Reading the interface of a minibinder against an HxlR family regulator

The surface this binder covers is a largely helical, hydrophobic strip with charged residues along its edges. It belongs to a DNA-binding HxlR family transcriptional regulator from Actinomycetes.

Target sequence: MSKWGVRVLLALTDGTHRWGELRREVQGISEKMLASTLRTLEADGLVARTSYPEVPPRVEYALTDLGRELMGHMLPLVQRVAERADGIVQEA

The starting binder, a 68-residue minibinder: SARIERIRRTFRPMIRFMQRLARMLTDEEDRRQAQRHIRGLYRLYRRAIRAARGGEDEDEEEEEEDED

Folding the sequences together gives this model.
């Protein structure tokens, strides 16, 4: 999948997010791409979408159990690479 | 089946991504830990595939249900 899927999952590792929070945290993602990414992750069983009947309605996204297990393997690797390649990645 | 293909579509790119990340690491301990995580992801992948196939009778994994 695209890097957007990984980035959205990474953002949700910190907890539940609303649409606007995800959009701000995942820099550079378009609304169309975020919607497509969330739809895919939800369909794959990695992300849960919850709608609360408030005014206005509040929609939240969070990792499912499977999503948390997946990120338990992915997050440490992403963090390790970021730490090791911080200066190099920034130069490139 | 459509469910199985969706699982492949999700997991394969993530496994490839992690393999790419692992190749960015030069320290051997980092690489060993990366491989451990990649194997963990493969285990999750196989489990998801098995659940999607064996949700009923475990019919030898044919595409019993055509894609819609």
């Amino acid at each position: 999948m695209s890097k957007w899927g990984v980035r959205v999952l990474l953002a949700l590792t910190d907890g539940t997010h609303r649409w606007g929070e995800l959009r701000r945290e995942v820099q550079g993602i378009s609304e169309k791409m975020l919607a497509s990414t969330l739809r895919t992750l939800e369909a794959d069983g990695l992300v849960a979408r919850t709608s609360y009947p408030e005014v206005p309605p509040r929609v939240e996204y969070a990792l499912t159990d499977l999503g948390r297990e997946l990120m338990g393997h992915m997050l440490p690797l992403v963090q390790r690479v970021a730490e090791r390649a911080d200066g190099i990645v920034q130069e490139a | 089946s459509a469910r199985i293909e969706r699982i492949r579509r999700t997991f394969r790119p993530m496994i490839r991504f992690m393999q790419r990340l692992a190749r960015m690491l030069t320290d051997e301990e980092d690489r060993r830990q990366a491989q451990r995580h990649i194997r963990g992801l493969y285990r999750l992948y196989r489990r998801a595939i098995r659940a999607a196939r064996g949700g009923e009778d475990e019919d030898e994994e044919e595409e019993e249900e055509d894609e819609d």

The strip runs from the target's Met1, Val6, Leu9 and Leu46, across Leu70 and Met74, to Leu77, Val78 and Val81. Asp44, Glu69, His73, Arg80 and Arg84 border it. The binder lays its first two helices and their connecting loop over this surface. All structures and binding effects here are computed, and none is measured. Each design is made from, and compared with, the best so far, called the current lead.

1. Variant M14G/L21I is predicted to be strongly affinity-lowering. In the starting binder's first helix, Met14 rests on the target's Leu9, Leu70 and Met74, and Leu21 on Leu77, Val78 and Val81. The variant has no reliable pose. Glycine removes a hydrophobic side chain and tends to destabilize helices, a plausible cause, though isoleucine may contribute.

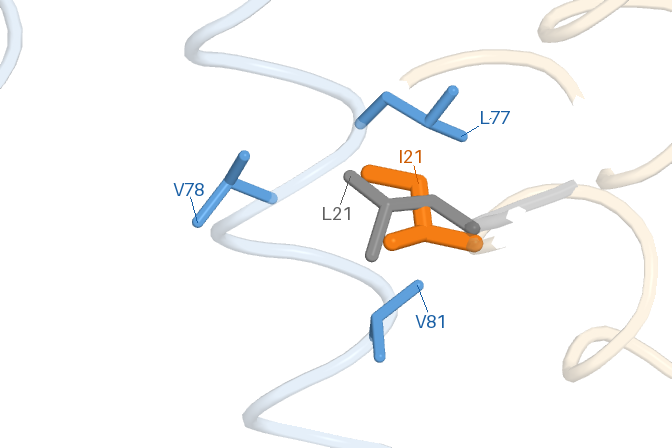
L21I beside target Leu77, Val78 and Val81, with the old side chain gray, the new one orange and target residues blue. Each close-up shows one of several predicted models, with close polar atoms joined by dashes; the text goes by what most predictions agree on, which may be fewer bonds.

2. Consider M18Y/L25Y. Relative to the current lead, predicted affinity is lowered. Binder Met18 lies against the target's His73, Met74 and Leu77; tyrosine keeps Leu77 and hydrogen-bonds to the backbone of His73 and Leu77. In the binder's loop, Leu25 meets target Arg80, Val81 and Arg84, whereas Tyr25 only grazes the arginines. The binder shifts, suggesting that the rings fit poorly.

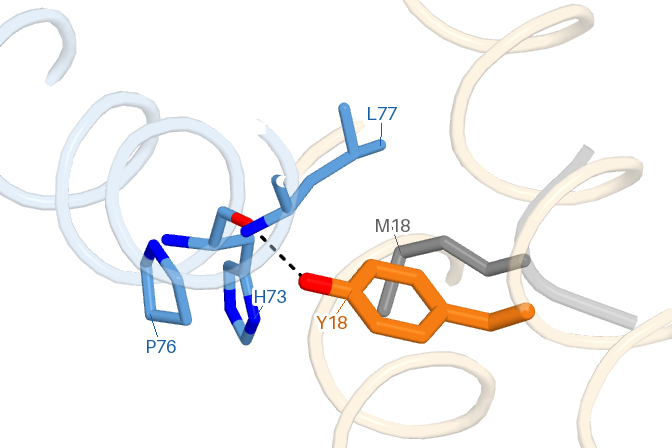
M18Y near target His73, Pro76 and Leu77, with the old binder laid onto the new pose.

3. E5A/T10I may leave the binder about as potent as the current lead, by prediction. Binder position 5 makes no steady contact either way. Ile10, also in the first helix, lies against target Asp44 and Leu46 as threonine does, but cannot make its hydrogen bond to Asp44. That bond appears dispensable, and the lead stays.

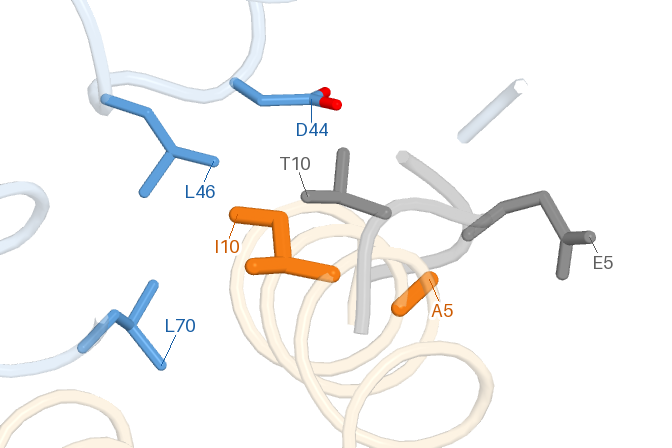
T10I and E5A, with target Asp44, Leu46 and Leu70.

4. Variant M18S/L25I is computed to be affinity-lowering. The binder's small, polar Ser18 hardly reaches target Met74 and Leu77, while Ile25 brushes Arg80 and loses Val81 and Arg84. Both mutations thin the hydrophobic packing, which probably outweighs the new contacts made by the binder's second helix.

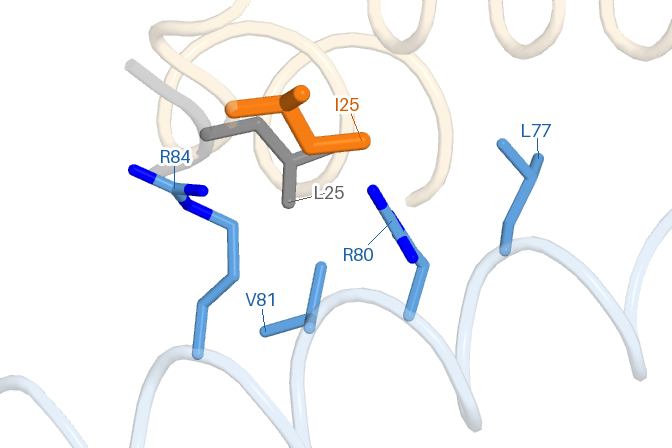
L25I with target Leu77, Arg80, Val81 and Arg84.

5. Consider M14Y/L21A. Modelled affinity is raised relative to the current lead. Binder Tyr14 keeps methionine's contacts with target Leu9, Leu70 and Met74 and extends to Met1, Val6 and Leu46. Ala21 retains only Leu77. The ring seems to fill a broad hydrophobic patch more completely, although the two mutations are not tested apart. This design becomes the current lead.

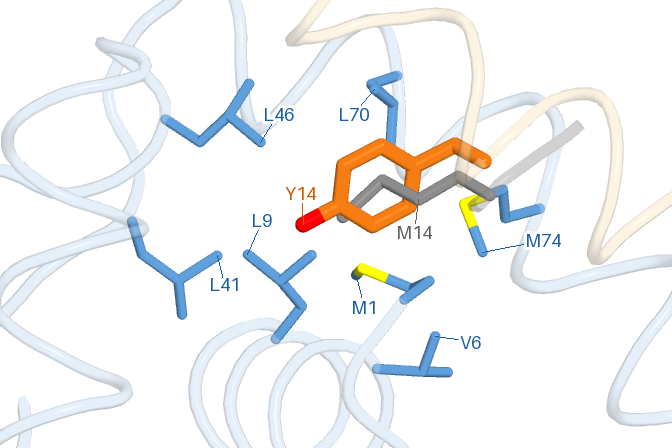
M14Y among target Met1, Val6, Leu9, Leu46, Leu70 and Met74.

6. T10V/L25Y may render the binder much less potent than the current lead, according to the prediction. Binder Val10 still meets target Asp44 and Leu46, and Tyr25 still meets Arg80 and Val81. The losses lie elsewhere: binder Phe17 leaves Val6, Ala21 leaves Leu77, and Asp30 stops packing against Arg80. A bulky loop residue may disturb the seating, but the contacts do not fully explain so large a drop.

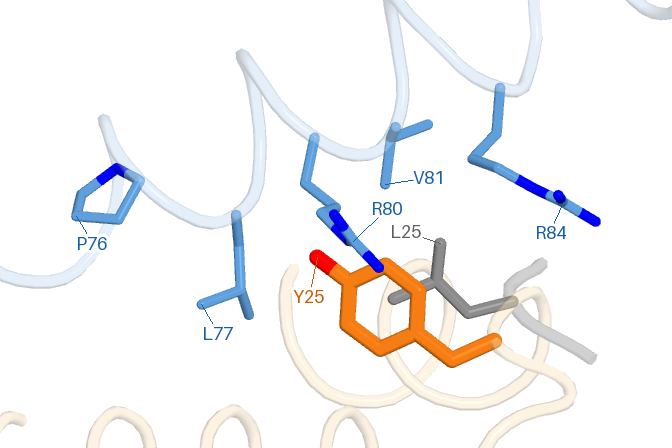
L25Y with target Leu77, Arg80, Val81 and Arg84.

7. Variant R6V/A34M is predicted to be severely affinity-lowering. In the lead, binder Arg6 only skims target Ala43, while Ala34, in the second helix, sits against Leu77. The variant cannot be placed with confidence. Methionine may be too large for the space alanine occupies, though losing arginine could also matter.

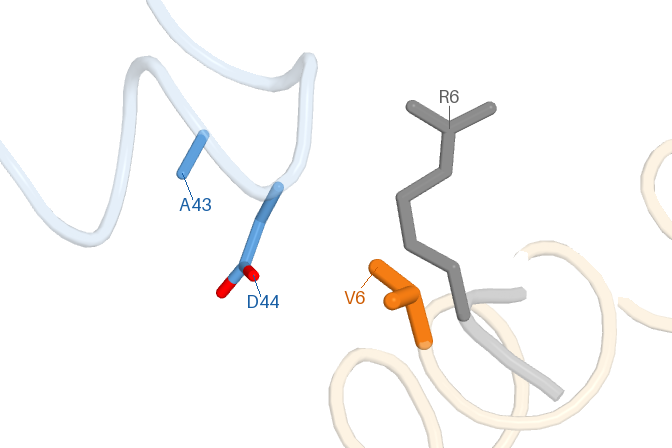
R6V near target Ala43 and Asp44.

8. Consider T10S/L25F. Against the current lead, computed affinity is lowered. Binder Ser10 keeps target Asp44 but loses Leu46, and nearby Pro13 and Tyr14 both lose Met1. Phe25 holds Arg80 and Val81 and adds Arg84. That extra loop contact apparently does not compensate for looser packing at the other end.

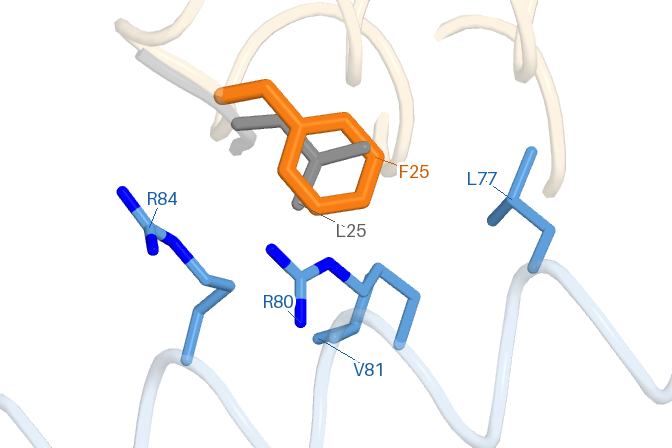
L25F with target Leu77, Arg80, Val81 and Arg84.

9. M24L/L25M may make the binder far less potent than the current lead, as modelled. Binder Met24, at the end of the first helix, and Leu25 both cover target Val81. Leu24 turns to Ile88 instead, while Met25 lies on Leu77 and Arg80. The side chains remain hydrophobic, yet both abandon Val81, and binder Phe17 loses Val6. Shape seems to matter as well as chemical class.

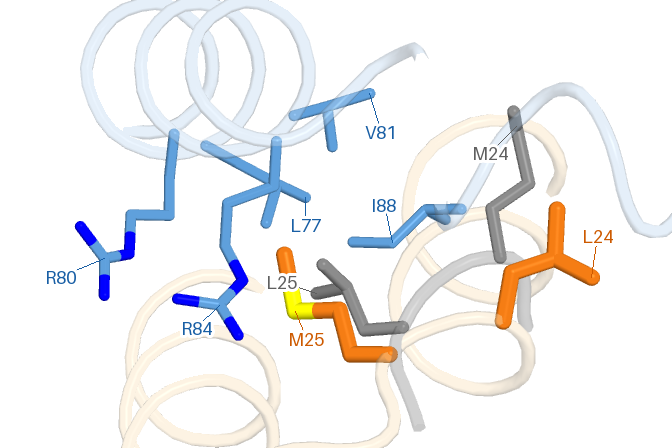
L25M and M24L with target Leu77, Arg80, Val81, Arg84 and Ile88.

10. Variant G40Y/R47Y is computed to be strongly affinity-lowering. In the binder's second helix, Gly40 passes close to target His73, and Arg47 forms a salt bridge with Glu69. No trustworthy pose emerges for the variant. A ring at 40 may crowd the histidine, and tyrosine at 47 cannot supply the positive charge.

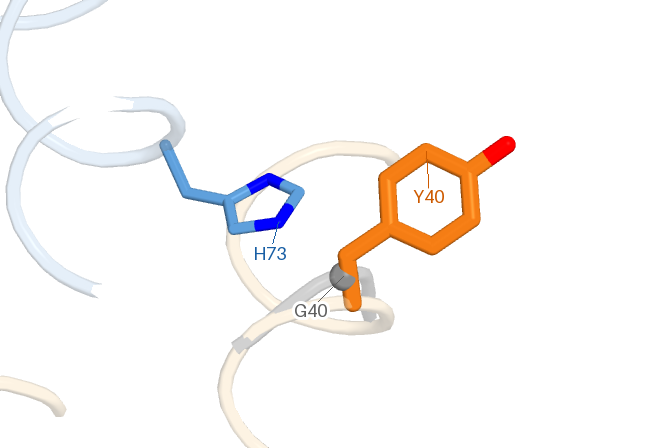
G40Y beside target His73.

11. Consider L25K/G40V. Predicted affinity falls far below that of the current lead, and again the binder has no dependable pose. Lysine at binder position 25 would bring positive charge toward target Arg80 and Arg84, while valine at 40 adds bulk beside His73. Either repulsion or crowding could be responsible.

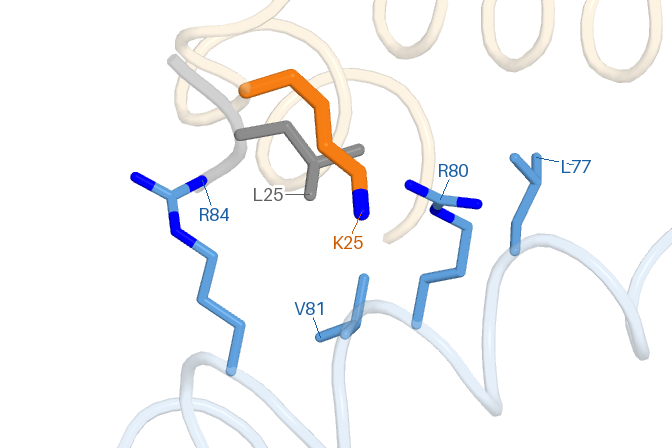
L25K with target Leu77, Arg80, Val81 and Arg84.

12. Y14M/L25D is expected to render the binder much less potent than the current lead. Restoring methionine at binder position 14 gives up target Val6, Leu9 and Leu46. Asp25 forms salt bridges with Arg80 and Arg84, but binder Asp30 loses its own bridge to Arg84, and neither position 24 nor 25 now covers Val81. Complementary charge appears a poor exchange for this much hydrophobic contact.

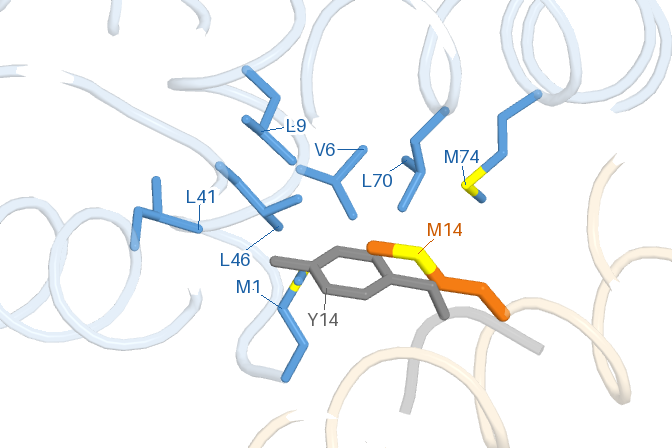
Y14M among target Met1, Val6, Leu9, Leu46, Leu70 and Met74.

13. Variant H37N/A48L is predicted to be affinity-enhancing. Both positions lie in the binder's second helix. His37 rests on target His73 and Pro76, whereas the smaller Asn37 touches them and Leu77 only lightly. Ala48 has no steady contact, but Leu48 reaches target Leu66, and binder Leu41 gains His73. Extending the hydrophobic interface is a likely benefit, though asparagine may also ease the fit. Both mutations pass into the new current lead.

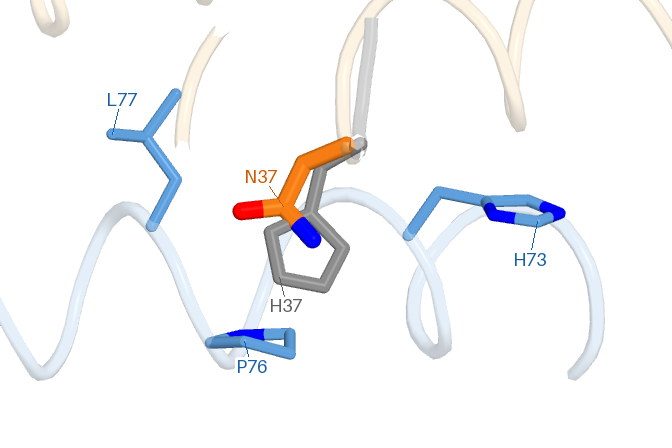
H37N with target His73, Pro76 and Leu77.

14. Consider Y14R/L25M. Relative to the current lead, modelled affinity is greatly lowered. Binder Arg14 forms a salt bridge with target Asp44, while binder Arg6 loses the one it makes in the lead. Position 14 also gives up Val6, Leu9 and Leu46, and Met25 makes only glancing contacts. A charged group probably suits this hydrophobic patch poorly, although L25M also figures in the loss in design 9.

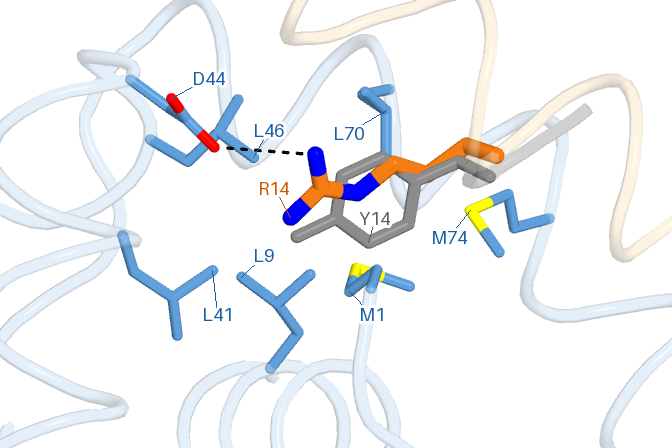
Y14R with target Met1, Leu9, Asp44, Leu46, Leu70 and Met74.

15. R3E/D57G may leave predicted potency about equal to that of the current lead. Neither binder position, in the first and third helices respectively, contacts the target steadily before or after. The salt bridge from binder Arg6 to target Asp44 disappears, so it seems to contribute little. The lead is unchanged.

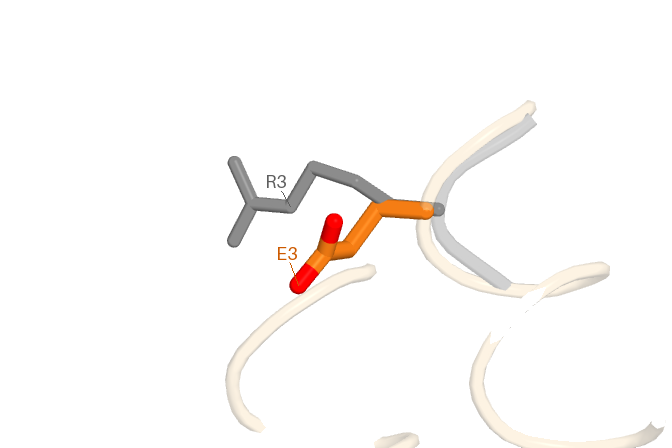
R3E, with no target residue close enough to be drawn.

16. Variant F17M/A34G is computed to be affinity-lowering. In the binder's first helix, Phe17 spans target Val6, Met74 and Val78; methionine no longer reaches Val78. Gly34 keeps only a trace of alanine's contact with Leu77. Each mutation removes some packing, and glycine may also loosen the second helix.

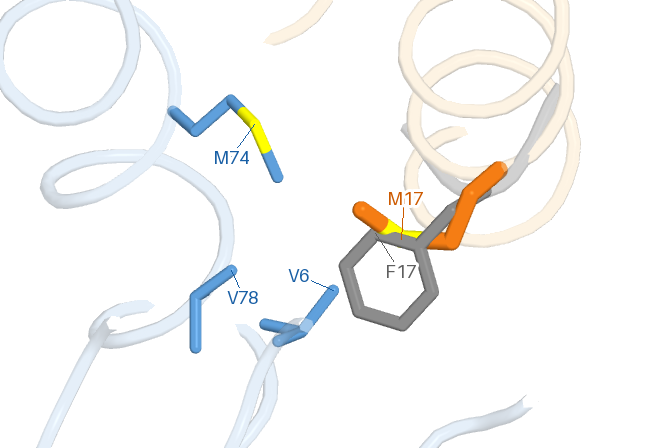
F17M with target Val6, Met74 and Val78.

17. Consider R6L/F17V. Expected affinity is lowered relative to the current lead. Binder Leu6 merely brushes target Asp44, without a salt bridge, and Val17 keeps Val6 but loses Met74 and Val78. Since design 15 sheds the same bridge at little cost, the shortened side chain at 17 is the likelier cause.

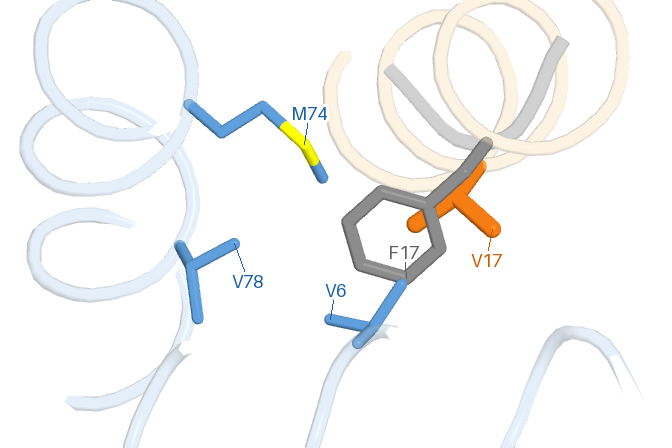
F17V with target Val6, Met74 and Val78.

18. M18Y/A34L may render the binder far less potent than the current lead, by computation. In the lead, binder Met18 lies on target Met74 and Leu77, and Ala34 also meets Leu77. The variant has no credible pose. Enlarging both side chains may overcrowd that leucine, consistent with designs 2 and 7, which each enlarge one of them.

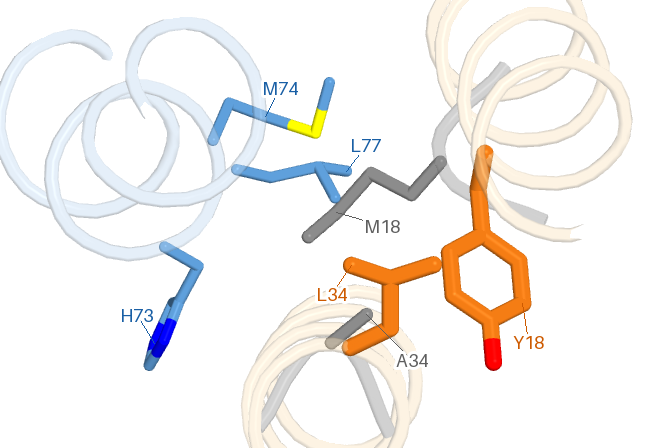
M18Y and A34L with target His73, Met74 and Leu77.

19. Variant F17M/R47M is predicted to be strongly affinity-lowering. Binder Met17 again misses target Val78, and Met47 gives up the salt bridge to Glu69 without finding another steady contact. Binder Gly40 also loses its backbone hydrogen bond to His73. The drop exceeds that of design 16, which shares F17M, suggesting that Arg47 matters.

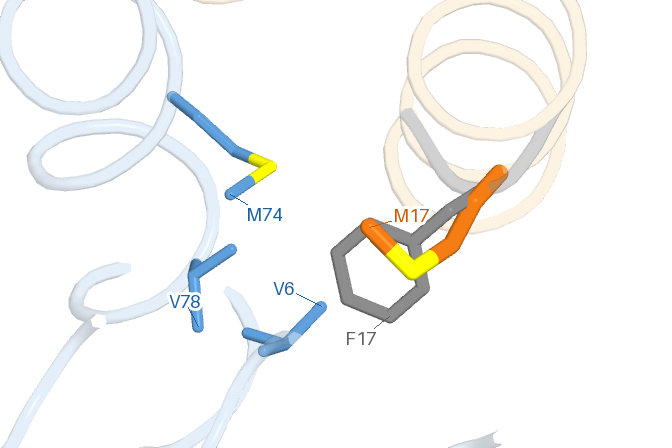
F17M with target Val6, Met74 and Val78.

The best overall is design 13, which carries M14Y/L21A/H37N/A48L. It is predicted to bind far better than the starting binder, with a confidently modelled interface.

Final sequence: SARIERIRRTFRPYIRFMQRAARMLTDEEDRRQAQRNIRGLYRLYRRLIRAARGGEDEDEEEEEEDED

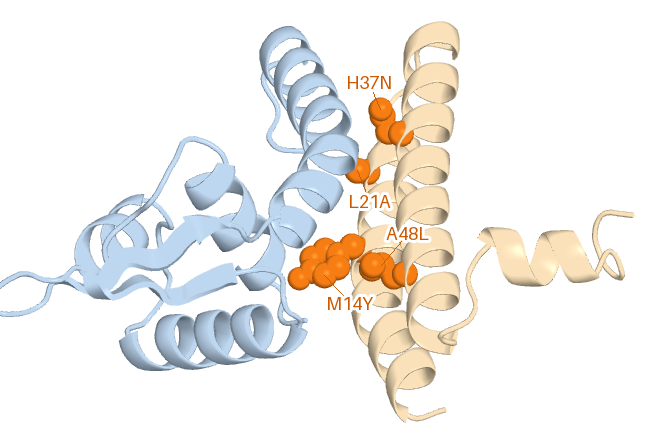
The whole final complex, with the target pale blue, the binder pale orange and side chains that differ from the start as orange spheres.

Because the mutations come in pairs, preferences at single positions remain inferences. The predictions favor continuous hydrophobic cover of the strip. On the binder's first helix, that means tyrosine at 14 for the patch around target Leu9 and Leu46, phenylalanine at 17 to span Val6, Met74 and Val78, and methionine at 18 against Met74 and Leu77, with alanine sufficient at 21. Binder Met24 and Leu25 cover target Val81, and every design that replaces Leu25 fares worse.

On the second helix, the predictions favor small residues where the chains approach closely, Ala34 at target Leu77 and Gly40 at His73, with asparagine accepted at 37. Binder leucines at 41, 44 and 48 together cover target Leu70 and Leu66. At the edges, binder Arg47 pairs with Glu69, and Asp30 with Arg80 and Arg84. The predictions disfavor bulk at binder positions 34 and 40, smaller side chains at 14, 17 and 18, and charge at 14 or 25, even where it makes a new salt bridge.